# Designing a minibinder for a bacterial O-methyltransferase domain-containing protein

Target, a bacterial O-methyltransferase domain-containing protein (possibly one domain of it): MHLLSMILHDWDEAKNRALLRRSFEALPSGGAVIISELLVNDEKTGPAPAALMSLNMLIETEGRNYTPAEYSAWLEEAGFRHIETVWFDAPAANGAVIGRKP

Starting binder: GNLEIIMRKDGTFIVFDAKTQRELARGTSDEIIDVDEVPVLAGPPAGFDPNNINDVLMFARMEYRELKIILDALRARQ

The two are predicted to dock like this:
């Protein structure tokens, strides 16, 4: 099981796809990857802190705060299955997207 | 820079600089998890000082707590 915490939002889609493919290759069958991030809803309208941070990141980084749907699509491309999204209250992240290696 | 953190079931953790692989700190969390070991790749916030052991330990404890929250949320869905 691997946790990727507040990493993928610093990178563009191509780098994120590459990292998730490498995670898939490194995990044993039955393993999981957890993406813990400040998620924006699929409509890209909120939560407000995540949406506002995403705008600032376009100025300063190659990335943005992505949606659960975007992370889920990249996980599926890498070969992960049984993809889940959980939302929570925590100091930094507001949610996680989890994928499992068959 | 990014951090690598090895989080263990008993609440212990070790923090490395992801680029250099230097050990920055070891510590304990008040939380425990039900997975033997979880490798973590983490991006600390702006202003984080990897040479300040209090910053390193406080960040690692926060990450451990977030992992516990995630694992509990997944178990509740089962």
């Amino acid at each position: 099981m691997h946790l990727l915490s507040m990493i993928l939002h610093d990178w563009d889609e191509a780098k994120n796809r590459a990292l998730l493919r490498r995670s898939f290759e490194a995990l044993p069958s039955g393993g999981a990857v957890i993406i813990s991030e400040l998620l924006v809803n699929d409509e890209k309208t909120g939560p407000a802190p995540a949406a506002l941070m995403s705008l600032n990141m376009l100025i300063e980084t190659e990335g943005r705060n992505y949606t659960p749907a975007e992370y889920s699509a990249w996980l599926e491309e890498a070969g992960f299955r049984h993809i889940e999204t959980v939302w929570f209250d925590a100091p930094a992240a507001n949610g996680a997207v989890i994928g499992r290696k068959p | 820079g990014n951090l690598e953190i090895i989080m263990r079931k008993d609440g212990t953790f070790i923090v490395f600089d992801a680029k250099t692989q230097r050990e920055l700190a070891r510590g304990t969390s008040d939380e425990i998890i039900d997975v033997d070991e979880v490798p973590v790749l983490a991006g600390p916030p702006a202003g984080f000082d990897p040479n300040n052991i209090n910053d390193v330990l406080m960040f690692a404890r926060m990450e451990y707590r977030e992992l516990k929250i995630i694992l509990d949320a997944l178990r509740a869905r089962q």

All structures described here, and all gains, losses and neutral effects, are computational estimates rather than measurements.

## The binder's helix and pairing strand

Following the binder changes Asn2 to Met, Glu63 to Asn, Ile69 to Gly and Ile70 to Met, the complex showed greatly impaired predicted binding. In the starting binder, loop residue Asn2 lay against target Ile7. On the helix, Glu63 hydrogen-bonded to target Ser5, Ile69 touched target Phe88, and Ile70 packed against target Ile34, Phe88 and Ala96. The mutant could not be placed reliably. Glycine may have both removed packing and weakened the helix.

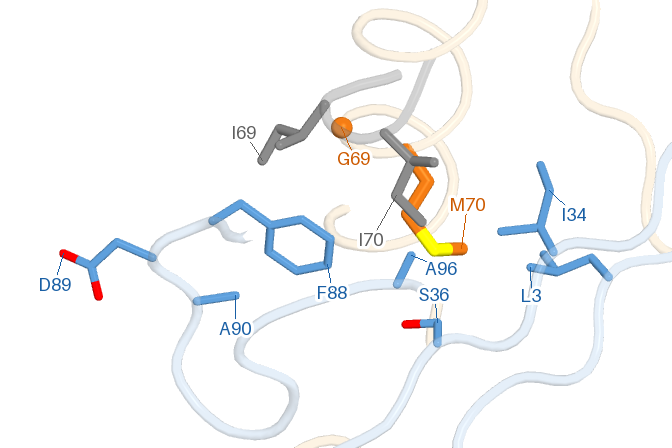
Ile70 to Met and Ile69 to Gly near target Ile34, Phe88 and Ala96, with old side chains gray, new ones orange and target residues blue. Throughout, dashed lines are the polar contacts of just the one model drawn; the text counts only contacts that most of the models share.

With Pro39 to Tyr, Leu41 to Met, Ala42 to Tyr and Glu66 to Lys present, the binder's hold was predicted to tighten. The first three lay on the strand that paired with the target's backbone. Tyr39, which has the amide hydrogen that proline lacks, added a backbone hydrogen bond to target Met1. Met41 kept its backbone bonds but lost target Leu4, while Tyr42 packed against target Ser5 and Met6, which alanine had hardly reached. On the helix, Glu66 had contacted target Ala90, Pro91 and Ala92; Lys66 instead hydrogen-bonded to target Ser5 and Ser36 and lay against Phe88. No single change could be credited, and all four entered the parent sequence.

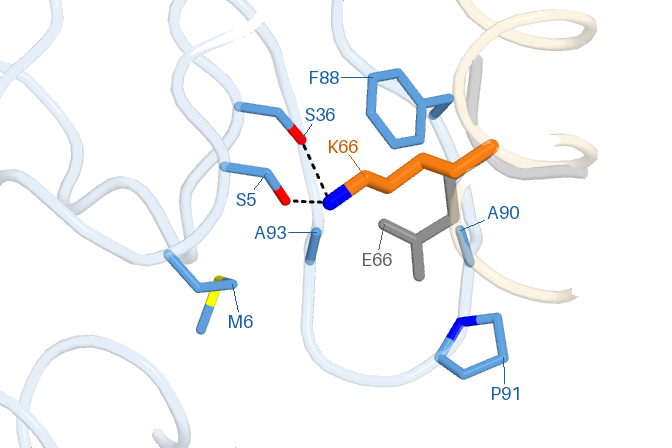
Glu66 to Lys near target Ser5, Ser36 and Phe88.

The predicted affinity for Asn2 to Tyr, Glu63 to Asn, Ile70 to Trp and Ala73 to Tyr was severely compromised. No dependable pose emerged. Ile70 and Ala73 had faced the target's sheet, the latter at Val86, and two large rings there may have crowded the helix away.

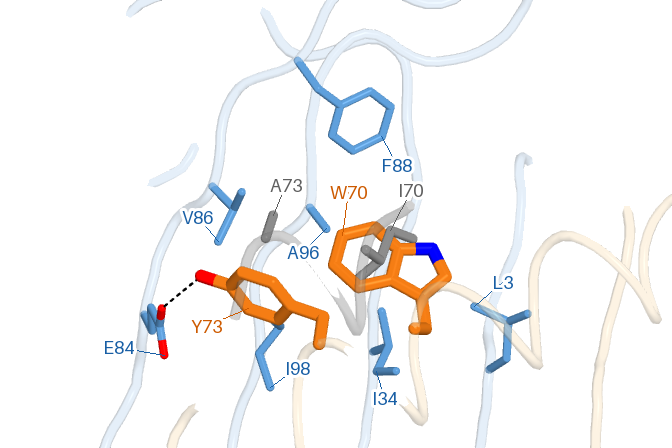
Ile70 to Trp and Ala73 to Tyr near target Ile34, Val86 and Phe88.

Evaluated next was Ile32 to Thr, which was predicted to bind about as strongly as the parent sequence. Neither side chain made lasting contact with the target from this loop, which probably explains the indifference. The change was not kept.

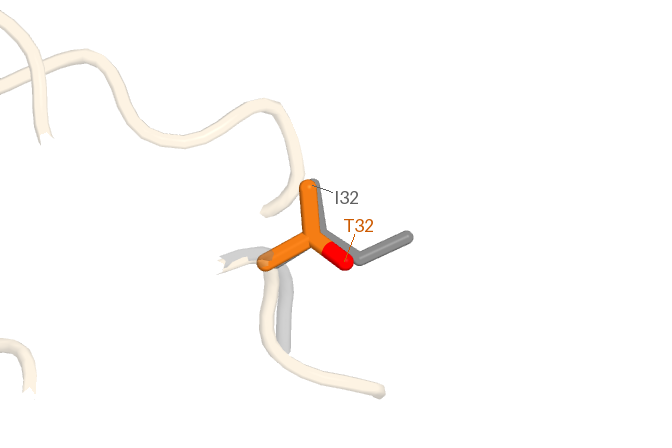
Ile32 to Thr, with no target residue near enough to be drawn.

When we introduced Lys66 to Arg, Ile69 to Arg, Leu74 to Ala and Arg77 to Met, we saw much looser predicted binding. Arg66 touched target Ala93 instead of bonding to the two serines, and Arg69 left target Phe88. Ala74 only grazed target Ile98, which leucine had covered. Met77 still touched target Val86 but, being uncharged, lost the salt bridge to target Glu84.

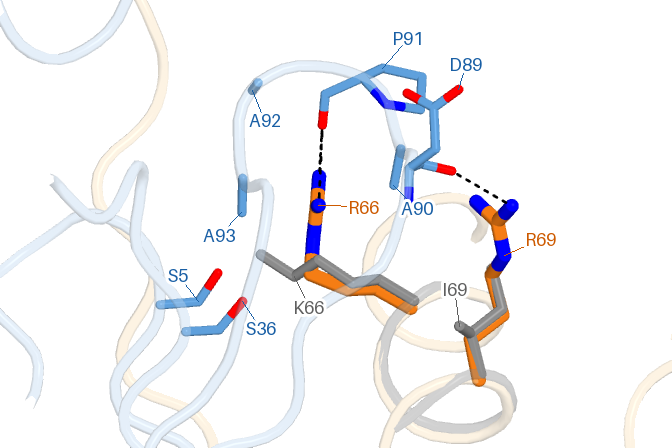
Lys66 to Arg and Ile69 to Arg near target Ser5, Ser36, Ala90 and Ala93.

## The helix face and its neighbours

Following Ala73 to Ile, the complex showed improved predicted binding. Alanine had reached only target Val86, whereas isoleucine also reached Phe88, apparently filling spare room on this hydrophobic patch. Binder Lys66 gained packing against target Ser36 and Ala90, and binder Arg77 hydrogen-bonded to the backbone of target Thr85. This mutant became the parent sequence.

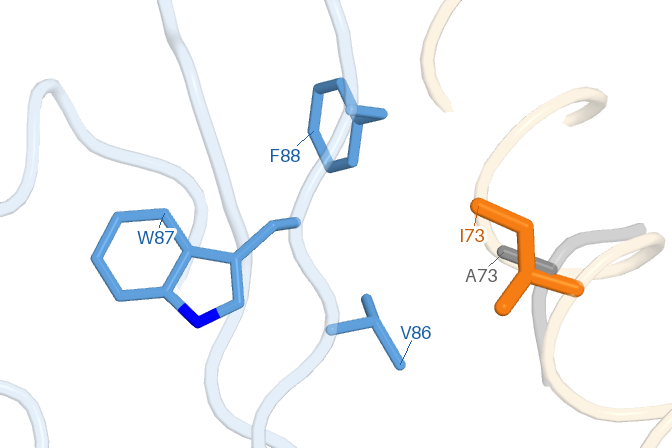
Ala73 to Ile beside target Val86 and Phe88.

With Glu37 to Lys, Tyr42 to Trp, Glu63 to Asp and Leu67 to Met present, the modelled hold loosened sharply. Position 37 still only brushed target Met1, and Asp63 kept the bond to target Ser5. Met67 extended leucine's contact with target Leu3 to Met1 and Ile34. However, Trp42 lost target Met6, binder Val38 lost target Met1, and binder Lys66 lost target Ala90. These modest shifts did not readily explain so large a decline.

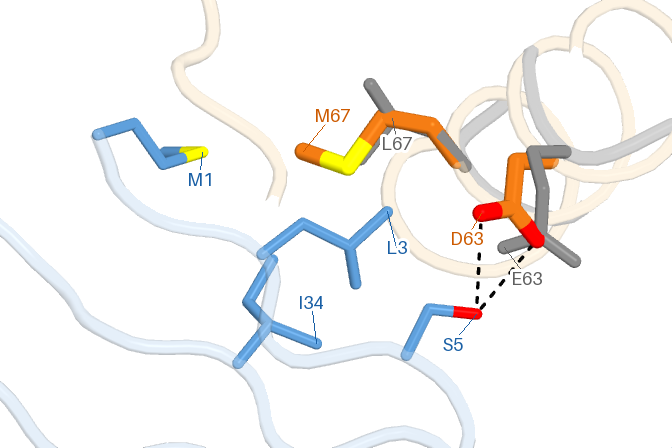
Leu67 to Met and Glu63 to Asp near target Met1, Leu3, Ser5 and Ile34.

The predicted affinity for Leu71 to Gln was compromised. Leucine had packed from the helix against target Met1, but polar glutamine found no steady partner. Binder Leu67 also lost target Leu3, and although binder Ile70 and Leu74 gained contacts, they apparently did not compensate. Position 71 seemed to need a side chain that could make hydrophobic contact with the methionine.

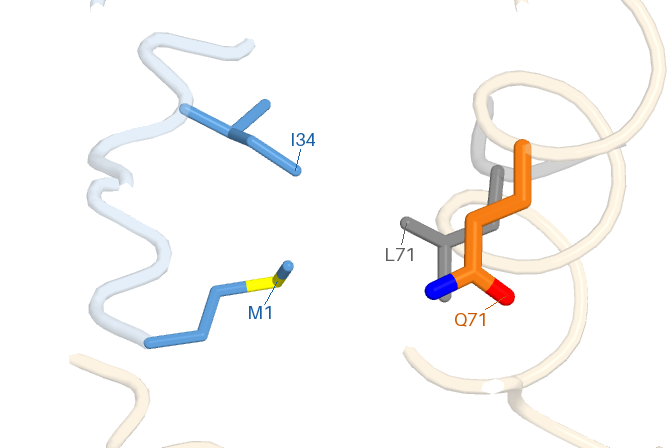
Leu71 to Gln near target Met1 and Ile34.

## The strand edge and the helix beside it

The mutant combining Tyr39 to Thr, Met41 to Leu, Gly43 to Ser and Ile73 to Lys was predicted to bind more weakly than the parent sequence. Backbone pairing survived, Leu41 added target Leu4 and Leu19, and Ser43 touched target Ile7 and hydrogen-bonded to Asp10. Against this, Thr39 lost target His2, and Lys73 brought a charge to target Val86 and Phe88. Either might have outweighed the added contacts.

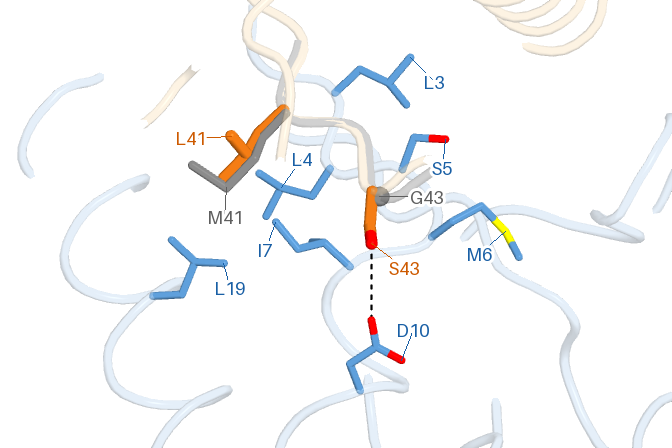
Met41 to Leu and Gly43 to Ser near target Leu4, Ile7, Asp10 and Leu19.

When we introduced Tyr39 to Pro, Met41 to Leu, Tyr42 to Ala and Lys66 to Glu, we saw far looser predicted binding and no trustworthy pose. These reversions restored the starting binder except for Ile73. That isoleucine evidently could not replace what the four parent residues provided together, including the extra backbone bond and lysine's bonds to the target serines.

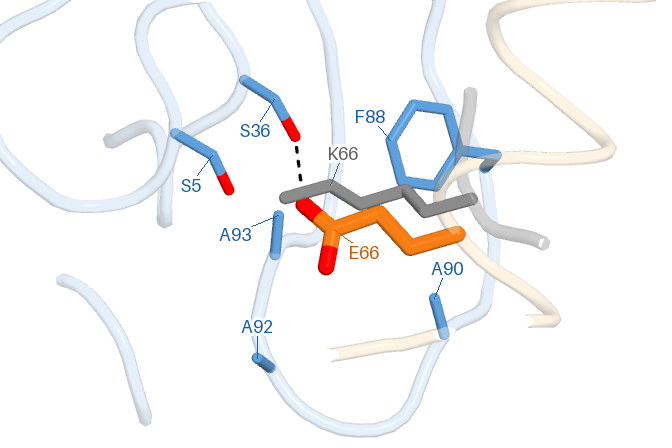
Lys66 to Glu near target Ser5, Ser36 and Phe88.

Following Val38 to Ser, Tyr39 to His, Met41 to Glu and Ile69 to Leu, predicted binding was greatly impaired, and the binder's placement became uncertain. Val38 and Met41 had packed against target Met1 and Ile7, respectively. A hydroxyl and a carboxylate probably suited those hydrophobic neighbours poorly.

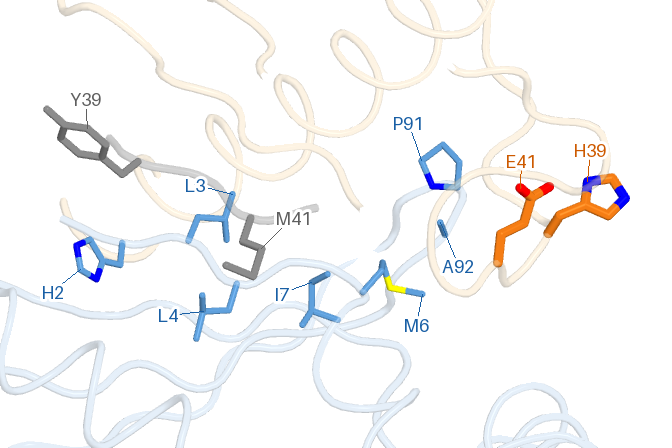
Met41 to Glu and Tyr39 to His, overlaid on the parent's pose, near target His2, Leu4 and Ile7.

With Val35 to Leu, Val38 to Ala, Lys66 to Met and Ile73 to Phe present, the predicted hold loosened greatly, leaving no reliable pose. Both valines had touched target Met1. Methionine could not reproduce lysine's hydrogen bonds, and phenylalanine may have been too bulky over target Val86 and Phe88.

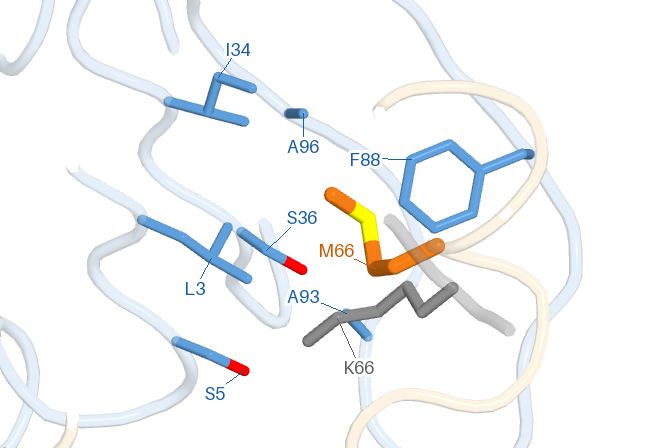
Lys66 to Met near target Ser5, Ser36 and Phe88.

The predicted affinity for Glu37 to Lys, Tyr39 to Leu, Glu63 to Pro and Leu67 to Ile was severely compromised. No convincing complex was modelled. Proline could not supply Glu63's bond to target Ser5 and may have distorted the helix, while the changes at 39 and 67 altered side chains that had met target His2 and Leu3.

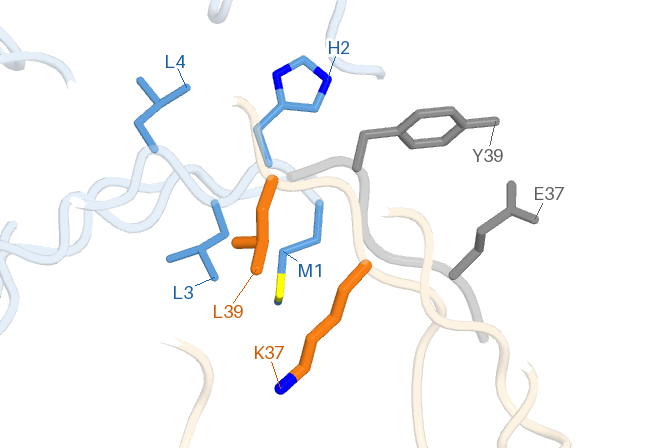
Tyr39 to Leu and Glu37 to Lys, overlaid on the parent's pose, near target Met1, His2 and Leu3.

Evaluated together, Val38 to Ile, Val40 to Gln, Lys66 to Asn and Leu74 to Met were predicted to bind far more weakly than the parent sequence. The pose was unresolved. Plausibly, polar glutamine was a poor substitute for Val40 against target Leu3, and asparagine was too short to reach both target serines.

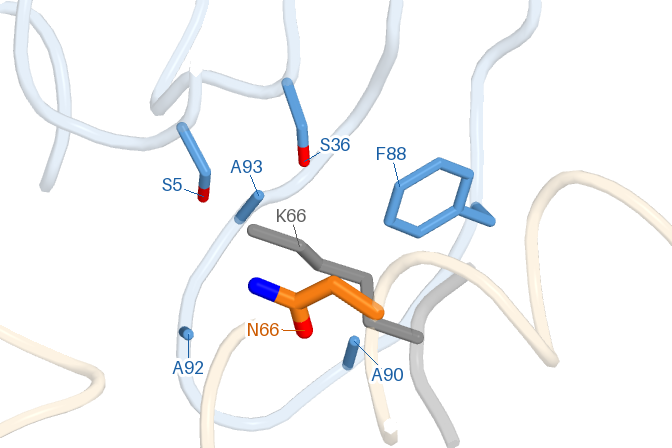
Lys66 to Asn near target Ser5, Ser36 and Phe88.

## The hydrophobic surface between strand and helix

When we introduced Leu71 to Pro, we saw much looser predicted binding. Like glutamine, proline lost target Met1. Binder Lys66 also lost packing against target Ser36 and Ala90, and binder Ile69 left target Phe88, although Ile70 gained target Ile98. Proline breaks helical hydrogen bonding, which may explain why it cost more than glutamine.

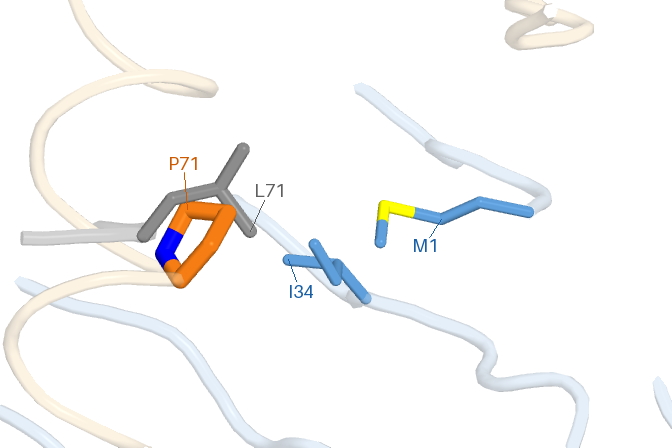
Leu71 to Pro near target Met1 and Ile34.

Following Val40 to Arg, Tyr42 to Arg, Lys66 to Glu and Leu74 to Phe, predicted binding was greatly impaired, with no credible pose. Arginines replaced side chains that had packed against target Leu3, Ser5 and Met6, perhaps burying charge. Lysine's amino group was again removed, and a larger ring replaced the leucine that had met target Ile98.

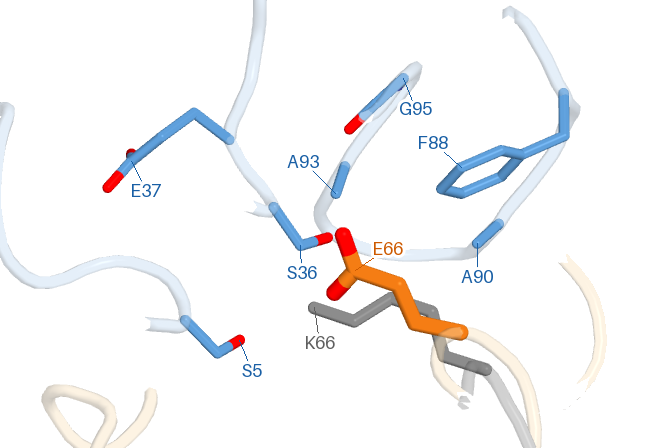
Lys66 to Glu, overlaid on the parent's pose, near target Ser5, Ser36 and Phe88.

With Asn2 to Thr, Tyr42 to Phe, Met62 to Phe and Ile70 to Phe present, the hold was predicted to loosen. Thr2 kept target Ile7, but Phe42 lost target Met6, and Phe62 lost methionine's contact with target Pro91. Phe70 additionally reached target Leu3 and Ser36, possibly displacing its neighbours, since binder Leu67 lost target Leu3 and binder Lys66 lost target Phe88.

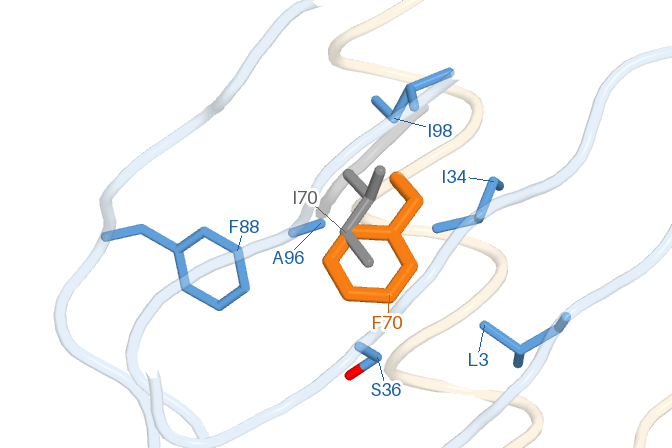
Ile70 to Phe near target Leu3, Ile34, Ser36 and Phe88.

## What this target wants from a binder

The best design carried Pro39 to Tyr, Leu41 to Met, Ala42 to Tyr, Glu66 to Lys and Ala73 to Ile. It had a confidently modelled interface and was predicted to bind far better than the starting binder.

Final binder: GNLEIIMRKDGTFIVFDAKTQRELARGTSDEIIDVDEVYVMYGPPAGFDPNNINDVLMFARMEYRKLKIILDILRARQ

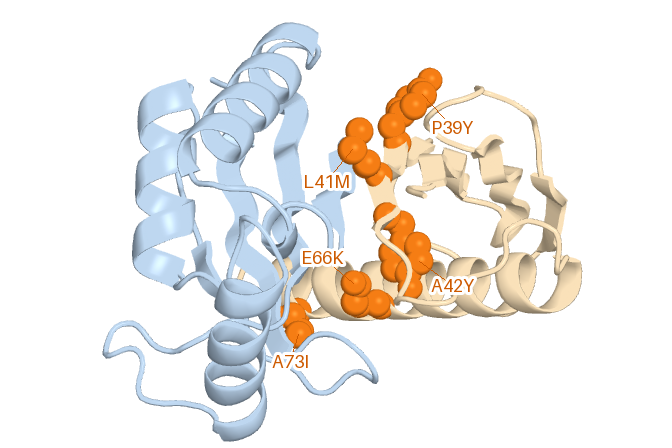
The final complex, with the target pale blue, the binder pale orange and the changed side chains as orange spheres.

The predictions favored a strand whose residues 39, 41 and 43 paired with the backbone of target Met1, Leu3 and Ser5. Tyrosines at binder positions 39 and 42 covered target His2 and Met6, while nonpolar Val38, Val40 and Met41 met target Met1, Leu3 and Ile7.

On the helix, the predictions favored aliphatic side chains of moderate size: Leu67 and Leu71 against target Leu3 and Met1, and Ile69, Ile70, Ile73 and Leu74 over target Ile34, Val86, Phe88, Ala96 and Ile98. Polar contacts flanked this patch, with binder Glu63 bonding to target Ser5, binder Lys66 to target Ser5 and Ser36, and binder Arg77 to target Glu84.

The predictions argued against proline or glycine in the helix, polar groups at the hydrophobic contacts, aromatic rings at 70, 73 or 74, and replacing Lys66. Only the interface preferences at 71 and 73 rested on single changes, so the others remained inferences from changes made together.